# Designing a minibinder for a KTSC domain protein

The target is a KTSC domain-containing protein from Sphingomonadales.

Target sequence: MRAQRFPQSSMIDRIGYDDAAGTLSISFRDTGKYFYHGVPAALFDAFCHAASAGTFFNEHIKDRFRCVRDPERRRFGPNA

Starting binder sequence: QAAKYPIDFDVIITIIRIILEQLRKKGGKKLSRKEYKQLRRMLKQINKIEQQELQQGRGGKKKAKTRQEQLEELEQLLELLLRLLRKAPPKPQ

Modelled complex:
């Protein structure tokens, strides 16, 4: 499982990818964590290199893959 | 039709275009001369494949490659693009 943080993004804290399942996870700073299914690994690689994580999400991920909310509904607080 | 994780021709072309645009934006900074040459070659190959797709009704004699062979070429191009992308480190602090 691979992951990438975006400390400069006001929208996205971290993304992760499960190569076996083809599942992208995105941890948003305000709304929690979501899983996106059927995401090609190469698209995750491109996401890791995006100049703007928020723009990449809006242009290439949002509304293009099935997604479900993490049932834990965790927000990352200052106690990281 | 409920095909899971199919390898679609359109999907791989879309991903290649995304990475090419990322490299173009970074290339305005400082790609090496060899990397720039590789990128131009890749752009020519993509344009050629897309032209064949747009003009499939023409029935030209250049239609020698199968869909499978074209897909293999696209996969090789994607691998090369990912190598170039990896050489451009995460953005400056």
């Amino acid at each position: 499982m691979r992951a990438q943080r975006f400390p400069q993004s006001s929208m996205i804290d971290r993304i992760g990818y499960d190569d076996a399942a083809g599942t992208l996870s995105i941890s948003f700073r305000d709304t929690g964590k979501y899983f996106y299914h059927g995401v090609p690994a190469a698209l995750f690689d491109a996401f890791c290199h995006a100049a703007s994580a928020g723009t990449f999400f809006n242009e290439h991920i949002k509304d293009r893959f099935r997604c479900v909310r993490d049932p834990e509904r965790r927000r990352f607080g200052p106690n990281a | 039709q409920a095909a899971k994780y199919p390898i679609d021709f359109d999907v791989i072309i879309t991903i290649i275009r995304i990475i090419l645009e990322q490299l173009r934006k970074k290339g305005g900074k400082k790609l090496s001369r060899k990397e720039y040459k590789q990128l131009r070659r890749m752009l020519k190959q993509i344009n050629k494949i897309e032209q064949q797709e747009l003009q499939q009704g023409r029935g030209g004699k250049k239609k020698a490659k199968t869909r499978q062979e074209q897909l293999e070429e696209l996969e090789q191009l994607l691998e090369l693009l990912l190598r170039l992308l990896r050489k451009a480190p995460p953005k400056p602090q």

Every structure and binding effect described here is predicted by computer, with none measured at the bench.

## 1. Is the Q22→L, R86→S candidate predicted to bind the target worse?

Yes, far worse. In the starting design, Q22 on the binder's first helix rests against target A46 and hydrogen bonds to its backbone, while binder R86 only grazes target H49. Leucine's side chain cannot make that bond, but the candidate has no reliable placement, and either mutation could be responsible.

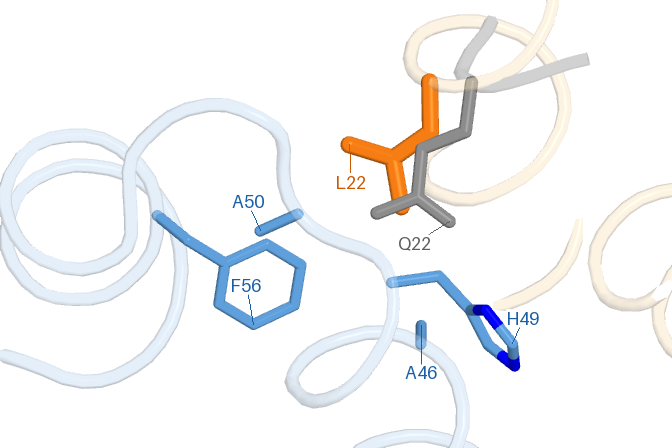
Q22→L near target A46, H49, A50 and F56, with the old side chain gray, the new one orange and target residues blue. Only one of the repeated predictions is pictured each time, with dashes for its possible hydrogen bonds; some don't hold up in repeat predictions, and the text doesn't count them.

## 2. L85→A: keep or toss, on predicted binding?

Toss; modelled binding worsens sharply. L85, on the binder's third helix, lies against target H49. Alanine offers only a methyl group, and the complex no longer settles into a convincing arrangement. Leucine's reach and nonpolar surface probably matter here.

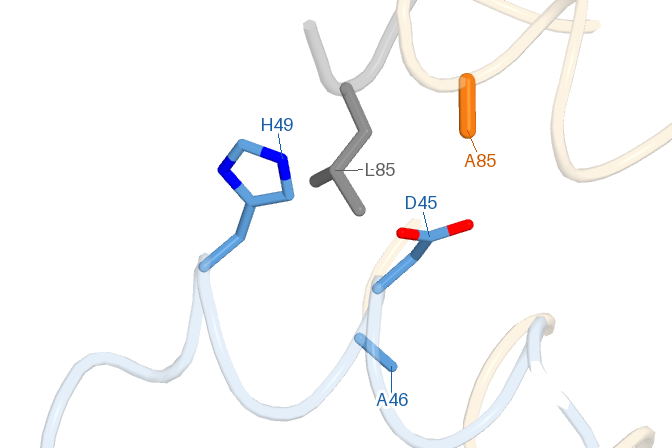
L85→A beside target D45, A46 and H49.

## 3. What does I18→V do to predicted target engagement?

It probably weakens it greatly. I18, on the binder's first helix, nestles against the rings of target F56 and H60. Valine is just one carbon smaller, yet the binder's position becomes uncertain. With the rest of the design unchanged, that carbon seems necessary for a snug fit.

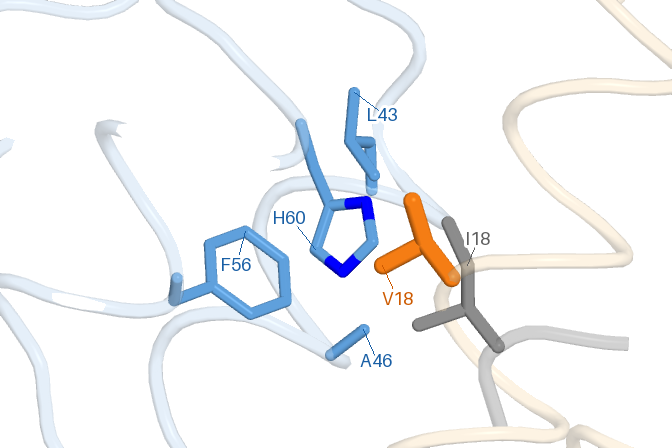
I18→V among target L43, A46, F56 and H60.

## 4. Should we expect Q22→D with L82→V to bind worse?

Yes, predicted binding falls. Aspartate is shorter than glutamine and cannot ordinarily donate a hydrogen bond to target A46's backbone. Valine shortens the third-helix side chain that leans on target D45. Either could hurt, and no dependable structure emerges to separate them.

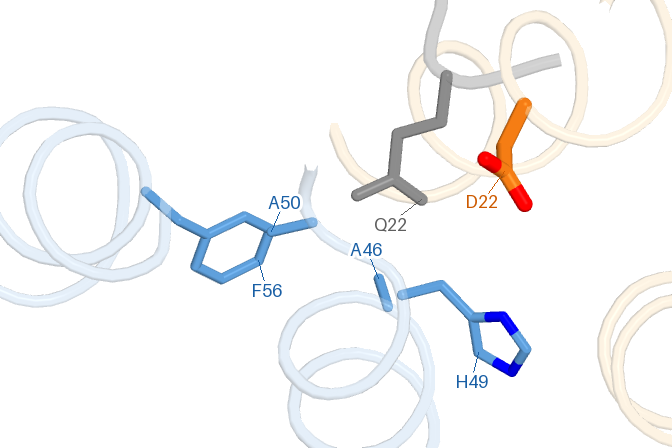
Q22→D near target A46, H49, A50 and F56.

## 5. I15→V with Q22→M: keep or toss?

Toss; computed binding worsens. On the binder's first helix, valine 15 keeps isoleucine's contact with target A42 but trades P40 for L43. Methionine 22 spreads across target A46, H49, A50 and F56, giving up the hydrogen bond. The wider contact may not repay that loss, though the valine could also contribute.

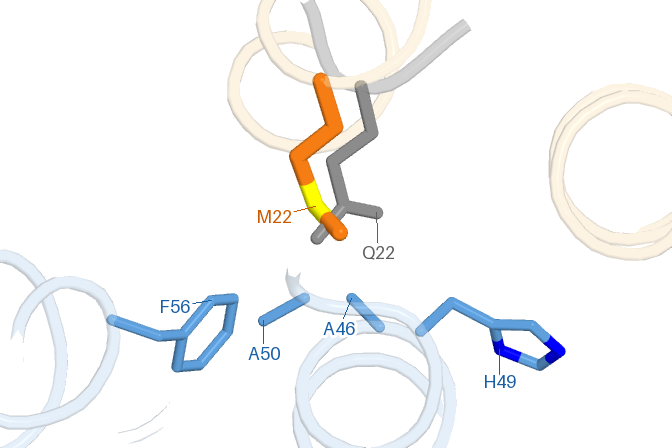
Q22→M with target A46, H49, A50 and F56.

## 6. What is the likely consequence of I18→V with Q22→E?

Probably little change in engagement, although the binder shifts. Valine 18 retains target F56 and H60 and adds L43. Glutamate 22 leaves target A46 for A50 and F56, hydrogen bonding to the backbone of A51. Binder K25 gains a salt bridge to target E59, while binder P6 and L85 pick up target P40 and A46, respectively.

Since I18→V alone fares so poorly, glutamate appears to compensate by supporting a different fit. The starting design remains the incumbent.

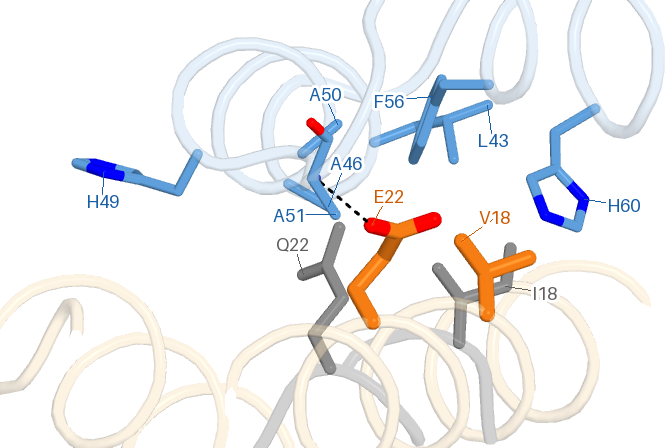
Q22→E and I18→V amid target L43, A46, A50, A51, F56 and H60.

## 7. Is the V11→Q, A88→V candidate expected to bind worse?

No, it is predicted to bind better. On the binder's first helix, V11 only brushes target P40, whereas the longer glutamine settles against it. In the binder's tail, position 88 goes from skimming target H49 to bonding with it through its own backbone, so valine's effect may be indirect. Binder P6 also meets target P40.

Both ends of the contact patch seem better secured, though neither mutation can claim the credit alone. This candidate becomes the incumbent, and both carry forward.

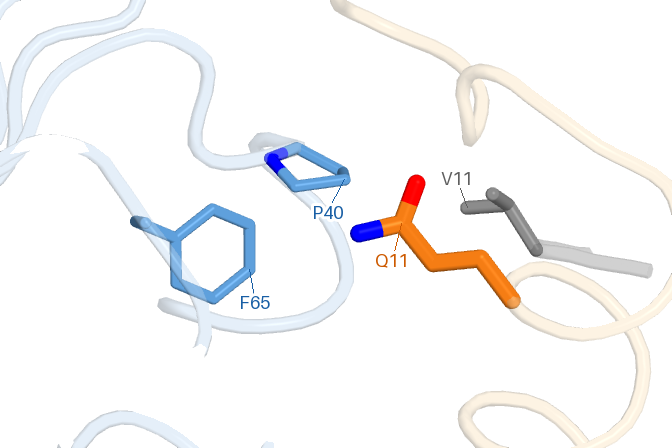
V11→Q near target P40 and F65.

## 8. A3→Y with Q22→K: keep or toss?

Toss; predicted binding drops steeply. Tyrosine gives the binder's opening loop a contact with target A42, where alanine had nothing stable. The incumbent's Q22 touches target A46 and H49, but lysine keeps only H49 and loses the hydrogen bond. That loss is a plausible cause, although the tyrosine's share is unknown.

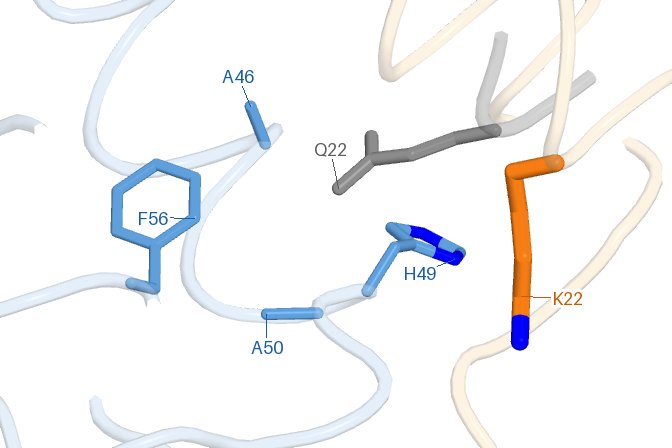
Q22→K near target A46, H49, A50 and F56.

## 9. How is L85→T expected to affect engagement?

Probably much weaker engagement. In the incumbent, L85 covers target D45 and H49, and its backbone hydrogen bonds to H49. Threonine, shorter and more polar, still touches H49 but loses the rest. As with alanine, a smaller side chain seems unable to seat the third helix.

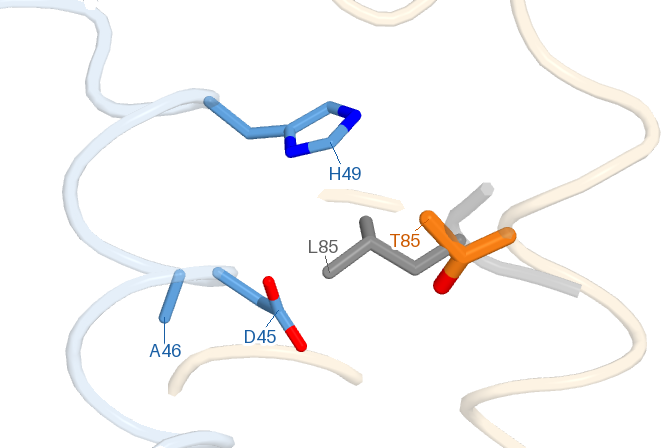
L85→T beside target D45, A46 and H49.

## 10. Does the prediction have L78→G with L82→F binding worse?

Yes, by a wide margin. Both third-helix leucines sit against target A42, and L82 also reaches target D45. Glycine removes a side chain and tends to loosen helices, while phenylalanine may crowd the surface. With no trustworthy arrangement to inspect, both explanations remain guesses.

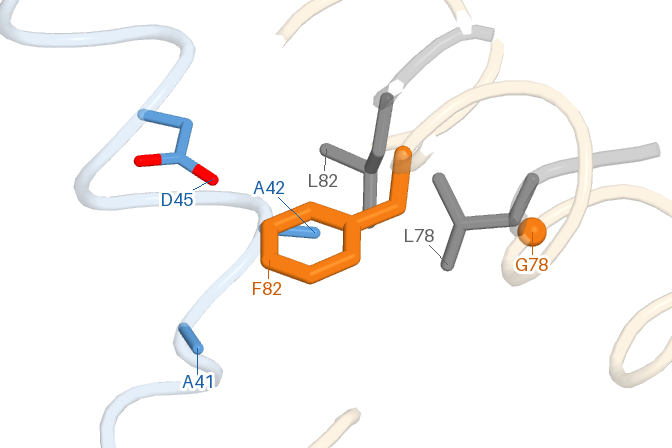
L82→F and L78→G facing target A41, A42 and D45.

## 11. Q22→M with P90→S: keep or toss?

Toss; modelled binding is far weaker. Methionine again touches target A46, H49, A50 and F56 without glutamine's hydrogen bond. In the binder's tail, serine preserves proline's contact with target H49 but allows more backbone flexibility. This candidate alone cannot divide the blame.

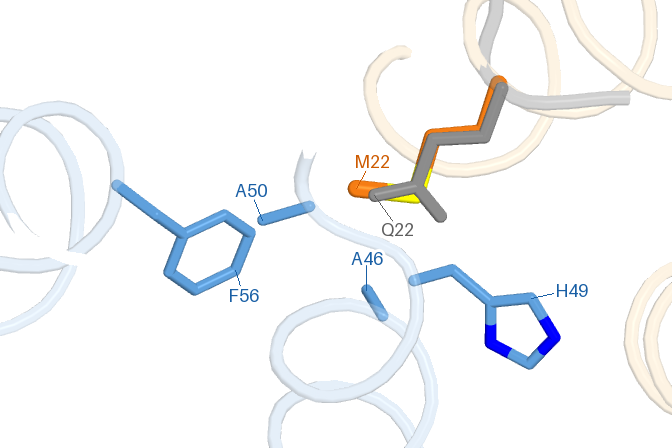
Q22→M alongside target A46, H49, A50 and F56.

## 12. What should Q22→M alone do to engagement?

Probably weaken it. Methionine makes the same broad contacts, suggesting that extra nonpolar surface is a poor exchange for the bond to target A46's backbone. The predicted loss is smaller than in candidate 11, which implies that P90→S adds its own penalty there, perhaps by loosening the tail.

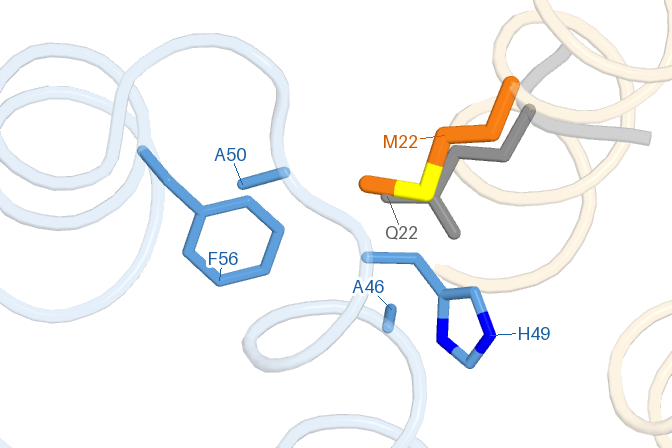
Q22→M set against target A46, H49, A50 and F56.

## 13. Is the Y5→M, I15→M candidate likely to bind worse?

Yes, computed binding declines. Binder position 5 has no lasting target contact in either the incumbent or this candidate. I15 spans target P40, A42 and L43, while methionine misses A42, and binder P6 slips off target P40. Branched isoleucine may fill this spot better, though an indirect effect from position 5 is possible.

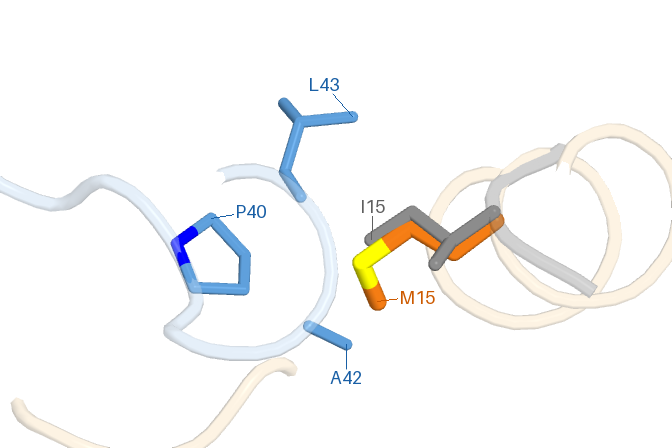
I15→M next to target P40, A42 and L43.

## 14. Q11→W: keep or toss?

Toss; binding is predicted to worsen. Glutamine rests on target P40, while the bulky tryptophan leaves it for target L43, R64 and F65. The new partners apparently fail to make up for the old one, so staying near P40 may matter more than touching a broader surface.

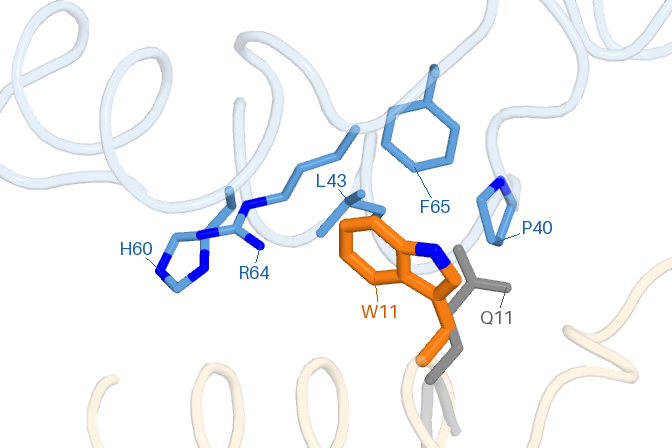
Q11→W among target P40, L43, H60, R64 and F65.

## 15. What is the predicted effect of Y5→W with I18→Q?

Probably far weaker engagement. Tryptophan enlarges a binder loop residue with no consistent target contact, and glutamine puts a polar amide where I18 meets target H60. The binder finds no clear resting place. Losing isoleucine's nonpolar fit is a reasonable suspect, but the two mutations are not separated.

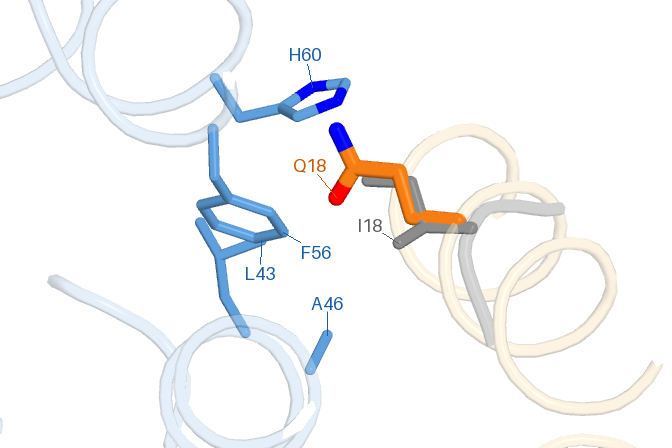
I18→Q, overlaid on the earlier design's pose, with target L43, A46, F56 and H60.

## 16. Is the P89→Q candidate predicted to bind worse?

Yes, worse. P89, in the binder's tail, makes only glancing contact with target H49, and glutamine presses against it more fully, so the contacts do not explain the decline. Proline may help by holding the tail in shape.

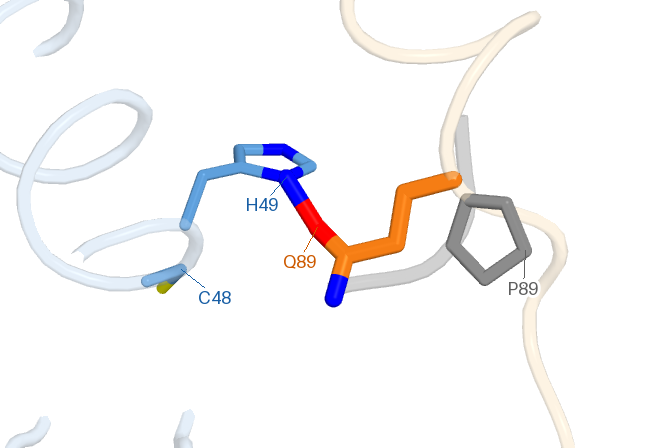
P89→Q near target C48 and H49.

## 17. Q22→N: keep or toss?

Toss; expected binding falls sharply. Asparagine retains the amide on a side chain one carbon shorter. It loses target A46 and bonds to the backbone of target H49 instead. Binder T14 gains target H60, while binder I15 loses target P40. Reach seems to matter as well as chemistry, since the shorter amide finds a different partner and contacts change along the helix.

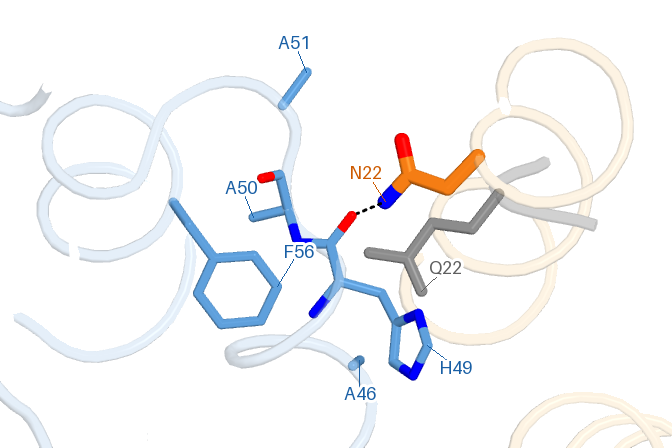
Q22→N near target A46, H49, A50, A51 and F56.

## 18. What does K26→Q do to predicted engagement?

It probably strengthens it. K26, one turn beyond Q22 on the binder's first helix, has no persistent target contact. Glutamine hydrogen bonds to the backbone of target H49, apparently adding an anchor while Q22 keeps its own bond to target A46. This candidate becomes the incumbent.

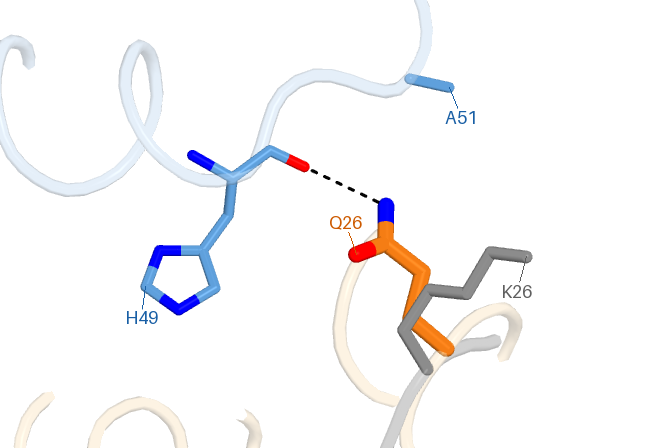
K26→Q beside target H49 and A51.

## What this target wants from a binder

The best design is candidate 18, carrying V11→Q, K26→Q and A88→V. It is predicted to bind far better than the starting design, with a confidently modelled interface.

Final binder sequence: QAAKYPIDFDQIITIIRIILEQLRKQGGKKLSRKEYKQLRRMLKQINKIEQQELQQGRGGKKKAKTRQEQLEELEQLLELLLRLLRKVPPKPQ

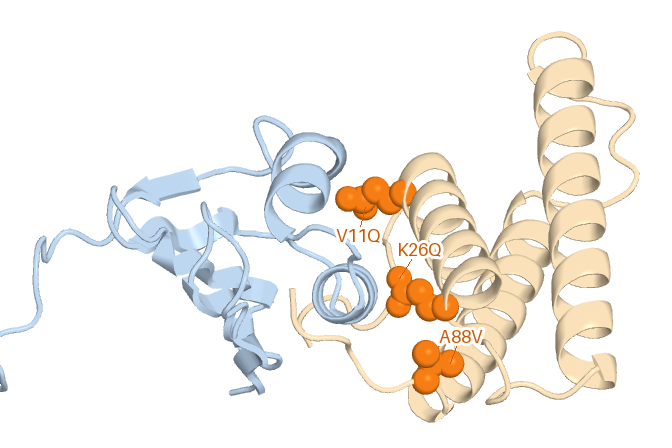
The final complex, with the target pale blue, the binder pale orange and side chains that differ from the start as orange spheres.

On the binder's first helix, the predictions favor glutamines at 22 and 26, bonding to the backbone at target A46 and H49. They also favor isoleucine at 15, against target P40, A42 and L43, and at 18, against target H60. Binder Q11 and P6 cover target P40.

On the third helix, they favor leucines at 78, 82 and 85, running along target A42, D45 and H49, with the clearest evidence at 85. In the tail, binder V88 and P90 engage target H49, and the prolines at 89 and 90 seem worth keeping. Binder Q93 reaches target F6, Q8 and A50, though no candidate tests it.

The predictions discourage shrinking binder L85, adding tryptophan at 11, or changing I18 or Q22 in isolation. Valine 18 with glutamate 22 only breaks even, in a shifted arrangement. Overall, they favor snug nonpolar side chains and well-placed hydrogen bonds to the target's backbone over simply touching more of its surface.